# Nanobody replacements against a beta-glucanase

A tryptophan set in a helix is the most distinctive residue of this site on a beta-glucanase from the PVC group of bacteria. The site also includes methionine, phenylalanine and several glutamates in helices, along with a short loop carrying an aspartate and a tyrosine. The binder was a nanobody of 113 residues. All structures and binding effects described here were computed, and none was measured.

Target sequence, possibly a single domain of the enzyme: MKNLFLLTLLCSCFACPASHGDEINTEKKLDFGDYTSETITGKAWESYNAKKYDDAITFAKTCIKMFEKEAIEMQKSLKEPVDSSDRDAVSSKWALNDVGTCYFVLGQALEAQDKGPEAMKAYKKLVKTVPFAQCWDPQGWFWKPVDAAKKQIKKLEFEALDSDDVKKSQ

Starting nanobody: EVQLVESGGGVVQPGGSLRLSCVASRIIRRLYHLAWYRQTPGNQRDWLATIRRLDIIYYADSVKGRFTVSRDNAKNTVYLQMNSLRPEDTALYYCRDGRFNYWGQGTLVTVSS

The two are predicted to dock like this:
């Protein structure tokens, strides 16, 4: 399945982990660029792809905190997802799209840190809060984070049950 | 379909002040997210400030304390008040709504004695 490889990596191409916990001692400051949702979402993807998972989590959480109110307003203005063939109409829902993307990146980074329950919580928040978000793939199409999040929720639930079922079926 | 028009540039001496305006078309609801940038010839655009909802403004370190952003909702306008101007502030200044990838022509600020 193409999405096992590309959809998991549709997050852009870079990953690097960030410091945790005691950042105060190092005075590490993340660069939020121009503080737009577009830039912060891009930095979340770049950090995830560079395997900087703590940075990715921080960028994603910051985008959500800063723009979730706007994203919810945009979500509520819609009865259905914007027609993905109308790029300008999709792009006009910038906060909706970027917050939805950042919920997905948050889930991905948490999964990469082996924090399944927290990842599932992030994916479920995406599905509940901003299901109409759409993201541009650089290869030339929009994809829906809600659909990807639902797949990851099912995957995580199945992995937990499959492990338990094997142990119990002795 | 959204138009942002910058104005208020001009020539000013070092230490002087200017106020730039960014007027949005009236067919768009109030801007939730507007940023100011500047560009010198041959260089990338530098971010200066971002205004979100009226209460939250971010500034680049290079202009913090000297530049102030404000909004006039009645005029659908965002302002950049520039104080203590330096020759290094000479640039073409742009505003951009975070929703759109379009840049206007900008307004030129020249700081020279």
């Amino acid at each position: 399945m193409k999405n096992l490889f590309l959809l998991t990596l549709l997050c852009s191409c870079f990953a690097c982990p960030a410091s945790h916990g005691d950042e105060i001692n190092t005075e590490k400051k993340l660069d939020f660029g121009d503080y737009t949702s577009e830039t912060i979402t891009g930095k979340a993807w770049e950090s995830y792809n560079a395997k900087k998972y703590d940075d990715a989590i921080t960028f994603a959480k910051t985008c959500i905190k800063m723009f979730e109110k706007e994203a919810i307003e945009m979500q509520k203005s819609l009865k259905e997802p914007v027609d993905s063939s109308d790029r300008d109409a999709v792009s006009s829902k910038w906060a909706l799209n970027d917050v939805g993307t950042c919920y997905f990146v948050l889930g991905q980074a948490l999964e990469a840190q082996d924090k399944g329950p927290e990842a599932m919580k992030a994916y479920k928040k995406l599905v509940k809060t901003v299901p109409f978000a759409q993201c541009w793939d650089p290869q030339g199409w929009f994809w829906k984070p809600v659909d990807a999040a639902k797949k990851q929720i099912k995957k995580l639930e199945f992995e937990a049950l499959d492990s338990d079922d094997v142990k119990k079926s002795q | 379909e959204v138009q942002l028009v910058e104005s208020g540039g001009g020539v000013v001496q070092p230490g002087g002040s200017l106020r730039l305006s960014c007027v949005a078309s009236r067919i768009i609801r109030r801007l939730y997210h507007l940023a100011w940038y500047r560009q010198t010839p041959g260089n990338q655009r530098d971010w200066l400030a971002t205004i979100r909802r009226l209460d939250i403004i971010y500034y680049a370190d290079s202009v913090k304390g000297r530049f102030t952003v404000s909004r006039d909702n009645a005029k659908n306008t965002v302002y950049l008040q520039m104080n203590s101007l330096r020759p290094e502030d000479t640039a073409l200044y742009y505003c951009r709504d975070g929703r759109f990838n379009y840049w206007g022509q900008g307004t030129l600020v020249t700081v020279s004695s």

Numbering runs sequentially along each chain and follows no antibody scheme. Each variant was built on the working design, the best one up to that point, and compared with it. The starting nanobody had no reliably modelled position on the target.

## Arginine 30 to glutamine

Replacing arginine 30 with glutamine in the binder's CDR1 left the ranking about level. The replacement removed a positive charge, and Gln30 made no lasting contact with the target. The starting sequence remained the working design.

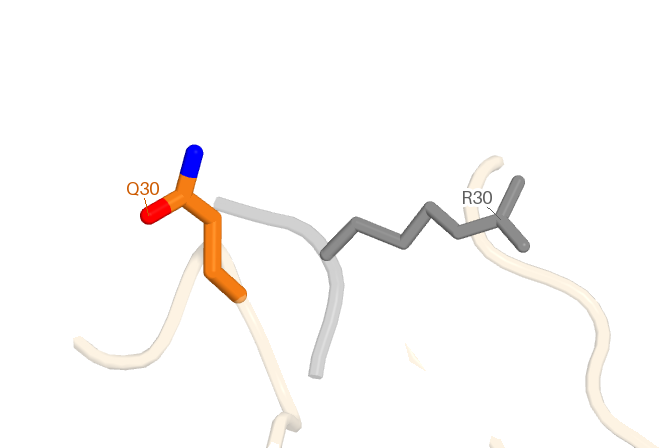
Arginine 30 to glutamine, with the old side chain gray and the new one orange; target residues are blue in these close-ups, though none is near enough to appear here. Each close-up shows one of several predicted models, with close polar atoms joined by dashes; the discussion ignores those that don't recur across predictions.

## Tyrosine 58 to leucine

Changing tyrosine 58 to leucine in CDR2 weakened the modelled interaction, and the variant was dropped. Leucine kept some hydrophobic bulk but lacked the ring and hydroxyl. Neither version settled convincingly on the target, so no particular contact could be blamed.

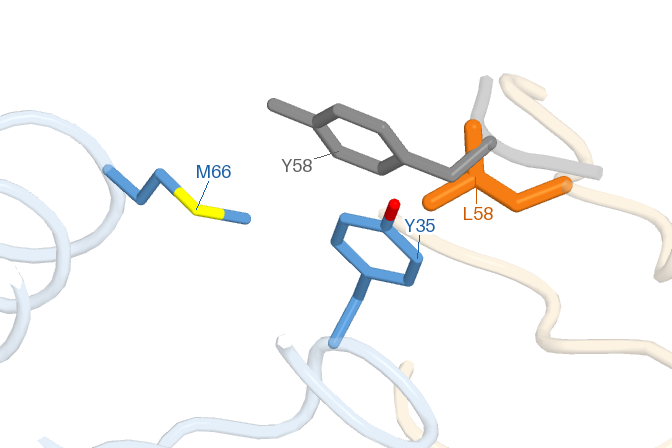
Tyrosine 58 to leucine, shown with target Tyr35 and Met66.

## Arginine 53 to tyrosine and arginine 99 to aspartate

The variant combining arginine 53 to tyrosine in CDR2 with arginine 99 to aspartate in CDR3 ranked worse and was set aside. Its placement was as uncertain as before. Losing two positive charges and adding a negative one may have suited this acidic site poorly, but the two effects could not be separated.

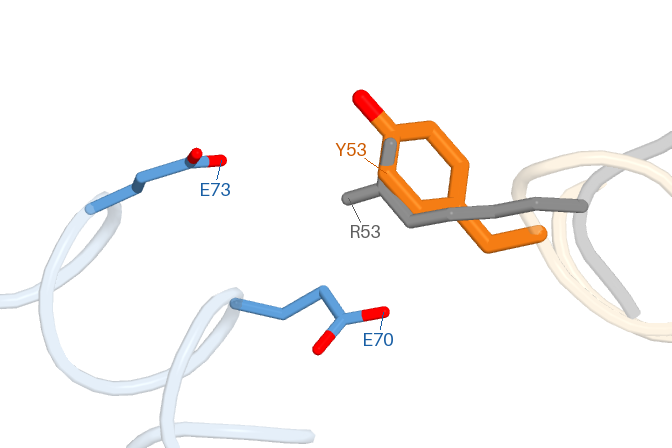
Arginine 53 to tyrosine beside target Glu70 and Glu73, with the old binder laid onto the new pose.

## Arginine 52 to tryptophan

Arginine 52 to tryptophan, in CDR2, had a negative predicted effect and was not kept. A flexible, charged side chain gave way to a large, rigid ring system. With no dependable pose for either version, the contacts offered no explanation.

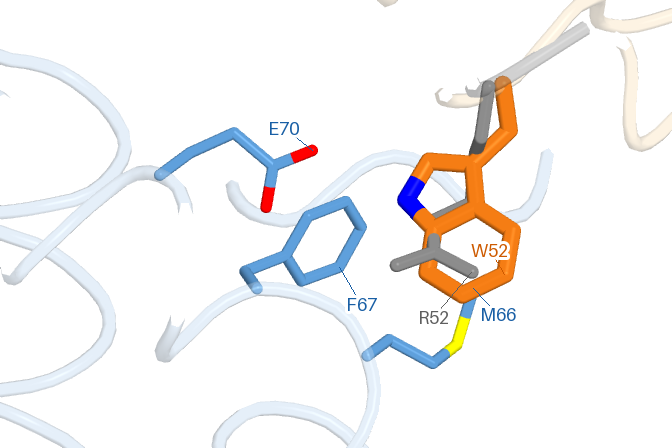
Arginine 52 to tryptophan, shown with target Met66, Phe67 and Glu70.

## Tyrosine 58 to asparagine

With tyrosine 58 changed to asparagine, the modelled interaction got weaker, and tyrosine stayed. The binder's position remained unresolved. Since a polar and an aliphatic replacement had both fallen short, tyrosine's size or shape seemed more important than polarity alone.

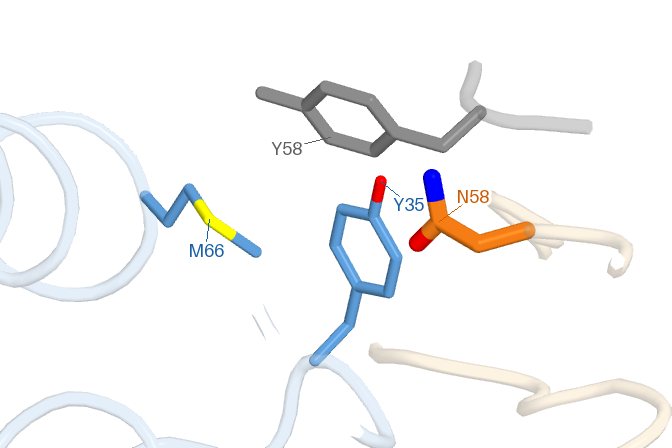
Tyrosine 58 to asparagine, shown with target Tyr35 and Met66.

## Arginine 53 to lysine

Arginine 53 to lysine was predicted to destabilize the complex and was discarded. Lysine preserved the charge but lacked arginine's flat guanidinium group, which can donate several hydrogen bonds. That difference may have mattered, although neither version gave a trustworthy pose in which to check it.

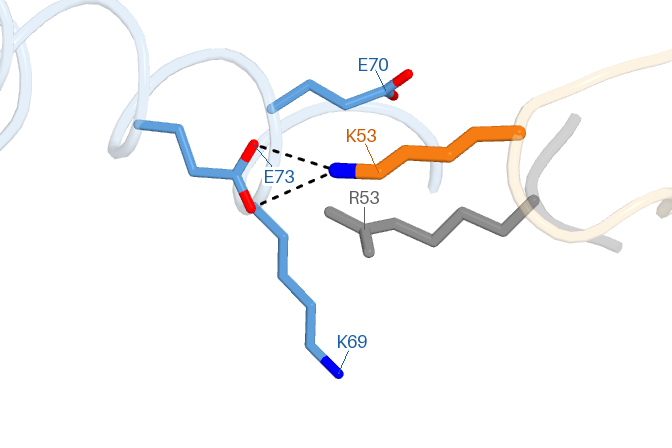
Arginine 53 to lysine, shown with target Lys69, Glu70 and Glu73.

## Leucine 54 to glycine

Leucine 54 to glycine, in CDR2, ranked better and became the working design. The binder now took up a credible position on the target, yet Gly54 itself had no persistent contact there. The benefit was probably indirect: glycine allows backbone angles that leucine disfavors, which may have helped the loop present its other side chains.

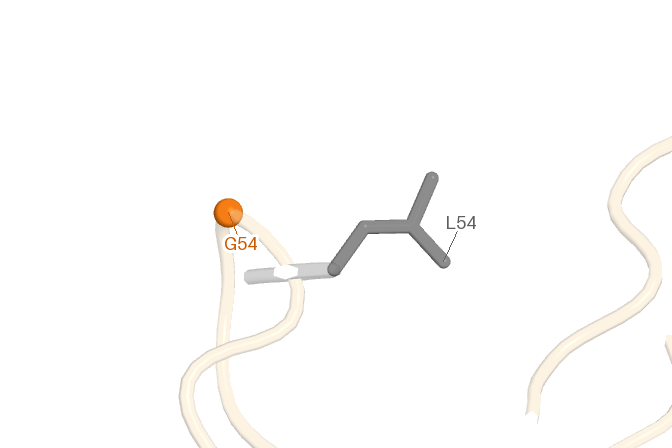
Leucine 54 to glycine, with the old binder laid onto the new pose and no target residue close enough to draw.

## Arginine 30 to glutamine and arginine 99 to glycine

Together, arginine 30 to glutamine and arginine 99 to glycine strengthened the modelled interaction, and both were carried forward. Binder position 30 made no regular target contact before or after. Arg99 had lain against target Trp94, whereas Gly99 only grazed target Ser91 and Trp94.

The interface changed around them. Binder Arg96 gained salt bridges to target Asp34 and Glu38, and binder Phe100 came to rest on target Ser92. In exchange, target Glu70 lost its hydrogen bond and packing with binder His33 and its salt bridge with binder Arg53. Removing a long side chain may have let CDR3 seat differently, but Gly99 was never tested alone, so the gain belonged to the pair.

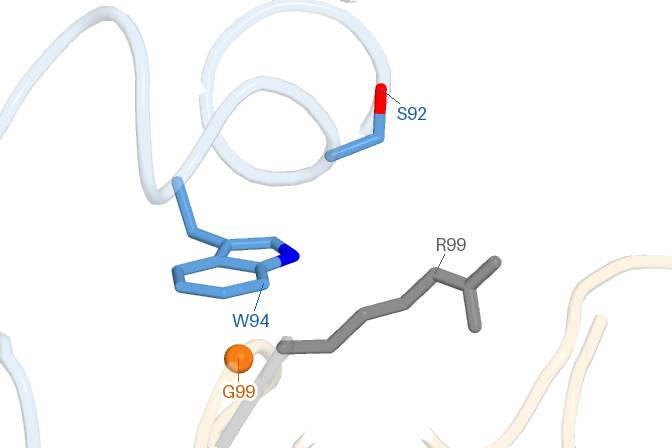
Arginine 99 to glycine, shown with target Ser92 and Trp94.

## Glycine 98 to leucine

Glycine 98 to leucine, in CDR3, ranked far worse and was rejected. Gly98 had only brushed target Thr36 and Ser37, while Leu98 packed against Thr36. Binder His33 and Arg53 even recovered their interactions with target Glu70. These added contacts did not explain the drop, though leucine may have been too bulky for this part of the loop.

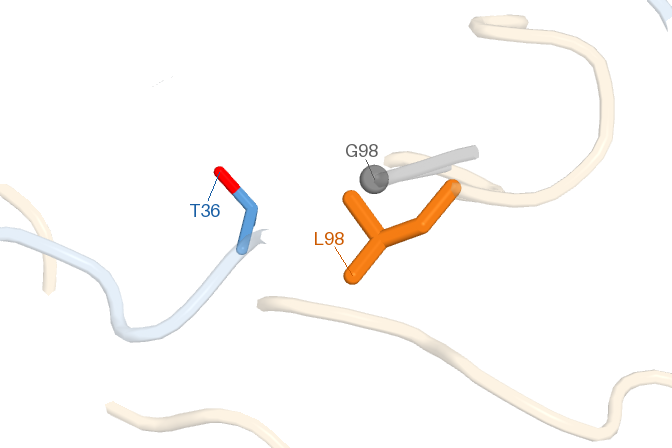
Glycine 98 to leucine, shown with target Thr36.

## Glycine 98 to threonine

The predicted effect of glycine 98 to threonine was positive, and this variant became the working design. Thr98 rested against target Thr36, the pose shifted, and binder His33 regained its hydrogen bond to target Glu70. Leucine had made those contacts too, so they could not be the whole reason. Threonine's smaller, partly polar side chain plausibly fitted better beside the polar Thr36.

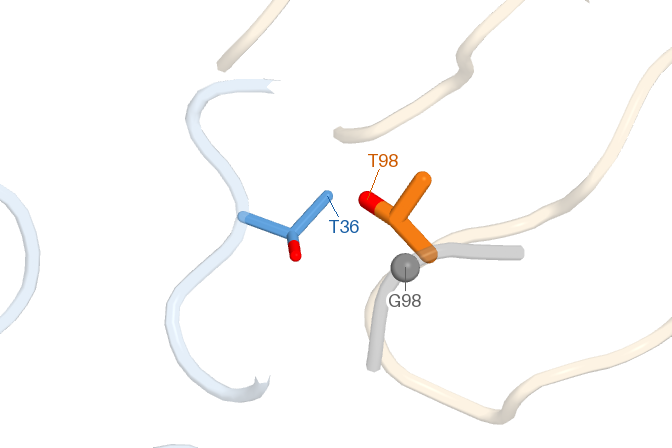
Glycine 98 to threonine, shown with target Thr36.

## Tyrosine 58 to isoleucine

Tyrosine 58 to isoleucine made the modelled interaction much weaker and was not adopted. In the working design, binder Tyr58 packed against target Tyr35 and Met66. With isoleucine, the complex no longer had a reliable pose. A shorter, branched side chain probably could not replace a flat ring lying against both residues.

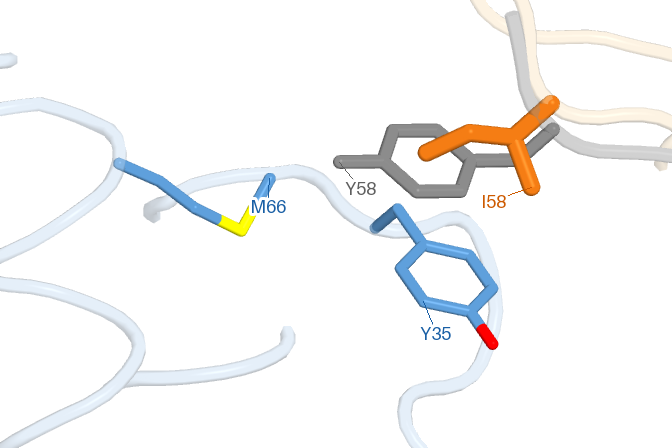
Tyrosine 58 to isoleucine, shown with target Tyr35 and Met66.

## Arginine 96 to tyrosine

Arginine 96 to tyrosine, in CDR3, was predicted to destabilize the complex severely, so arginine stayed. Arg96 had formed salt bridges with target Asp34 and Glu38, whereas the neutral Tyr96 scarcely reached Glu38. The pose moved, and binder Phe100 lost its packing on target Ser92 and Trp94. The charge pairing thus appeared to hold the rest of CDR3 in place.

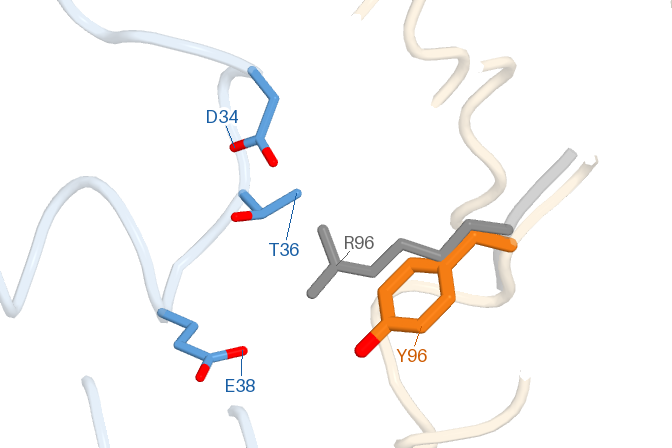
Arginine 96 to tyrosine, shown with target Asp34, Thr36 and Glu38.

## Tyrosine 58 to tryptophan

Enlarging tyrosine 58 to tryptophan gave a variant that ranked worse and was left behind. Trp58 still packed against target Tyr35 and Met66, but the binder shifted and its His33 lost contact with target Phe67. The larger ring seemed to fit only at a cost elsewhere. Tyrosine had now outranked smaller, polar and larger alternatives.

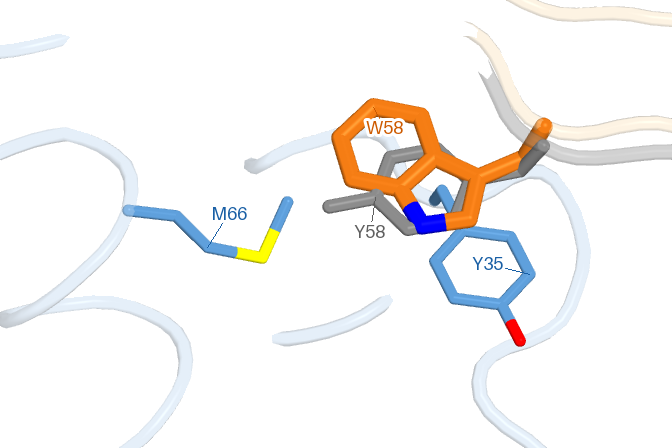
Tyrosine 58 to tryptophan, shown with target Tyr35 and Met66.

## Arginine 52 to phenylalanine

Arginine 52 to phenylalanine had a strongly negative predicted effect and was dropped. Arg52 had both lain against target Met66 and hydrogen bonded to its backbone. Phe52 packed on target Tyr35, Met66 and Phe67 but could not make that bond, and binder Tyr58 lost its contact with Met66. Given the earlier tryptophan result, this position seemed to need a flexible hydrogen bond donor more than an aromatic surface.

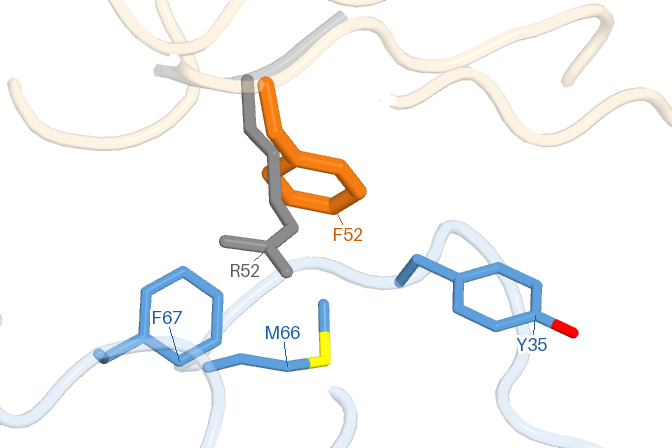
Arginine 52 to phenylalanine, shown with target Tyr35, Met66 and Phe67.

## Histidine 33 to alanine

Trimming histidine 33 to alanine in CDR1 weakened the modelled interaction, and histidine was retained. His33 had packed against target Phe67 and Trp94 while hydrogen bonding to Glu70. Ala33 kept no steady hold on any of them. The pose shifted and binder Tyr32 moved against target Glu70 and Trp94, but this apparently did not make up for a ring that supplied both packing and a polar bond.

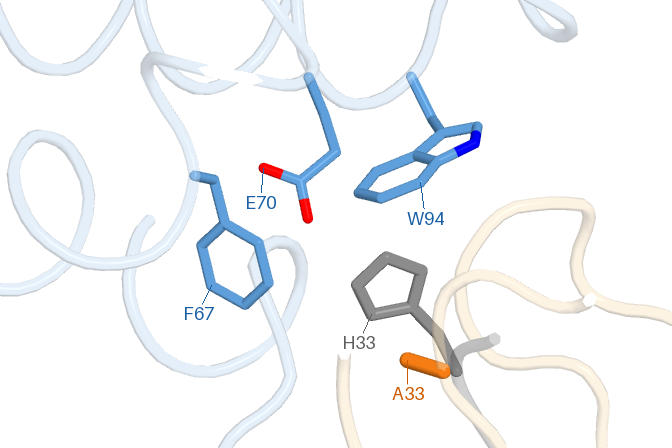
Histidine 33 to alanine, shown with target Phe67, Glu70 and Trp94.

## Threonine 50 to isoleucine and threonine 98 to valine

Pairing threonine 50 to isoleucine in CDR2 with threonine 98 to valine in CDR3 ranked far worse, and neither replacement was kept. Thr50 had hydrogen bonded to the backbone of target Asp34, while Ile50 packed on target Tyr35 instead. Val98 touched target Thr36 much as threonine had.

Binder Gly99 gained a backbone hydrogen bond to target Trp94, but binder Tyr37, Arg53 and Tyr58 lost their packing on target Asp34, Glu70 and Met66, respectively. The missing bond at position 50 was a plausible cause, though both replacements removed a hydroxyl and neither was isolated.

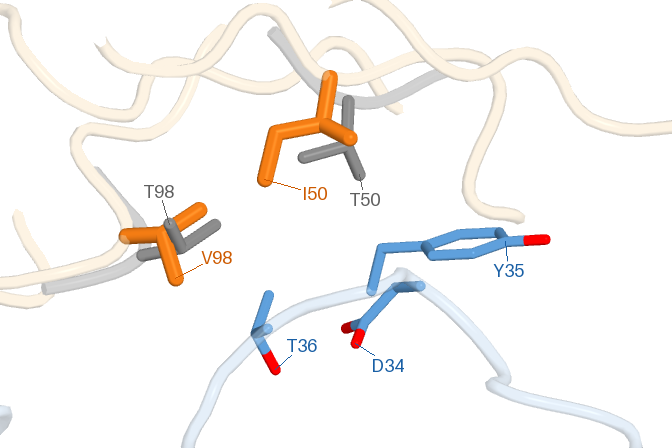
Threonine 50 to isoleucine and threonine 98 to valine, shown with target Asp34, Tyr35 and Thr36.

## The final design

The best design carried arginine 30 to glutamine, leucine 54 to glycine, glycine 98 to threonine and arginine 99 to glycine. It ranked far better than the start, and its interface was predicted with confidence.

Final nanobody: EVQLVESGGGVVQPGGSLRLSCVASRIIRQLYHLAWYRQTPGNQRDWLATIRRGDIIYYADSVKGRFTVSRDNAKNTVYLQMNSLRPEDTALYYCRDTGFNYWGQGTLVTVSS

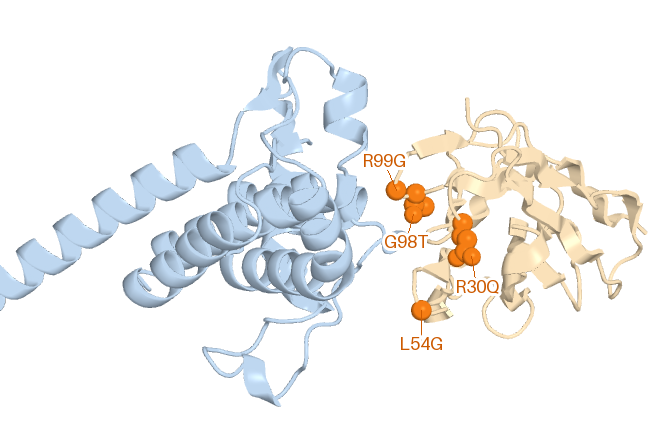
The whole final complex, with the target pale blue, the binder pale orange and the side chains that differ from the start as orange spheres.

## What the predictions favor

Around the target's loop, the predictions favor a positive charge supported by polar contacts. Binder Arg96 paired with target Asp34 and Glu38, while binder Thr50 and framework Tyr37 hydrogen bonded to Asp34. The binder's framework Trp47 covered target Gly33, Asp34 and Tyr35, although neither framework position was varied.

Across the helices, they favor rings of moderate size and arginines. Binder Tyr58 spanned target Tyr35 and Met66, and binder Arg52 bonded to the Met66 backbone. Binder His33 joined target Phe67, Trp94 and Glu70. Binder Arg53 lay against target Glu70 and formed a salt bridge with Glu73, and the untested binder Phe100 rested on target Ser92 and Trp94.

Small residues are favored in the binder's loops: glycine at 54, threonine at 98 and, on the evidence of a paired replacement, glycine at 99. The predictions argue against leucine at 98, aromatics at 52, lysine at 53, shrinking His33, resizing Tyr58, neutralizing Arg96 and removing the hydroxyls at 50 and 98 together. Extra hydrophobic contact was no guarantee of a stronger modelled interaction, especially where it displaced a hydrogen bond.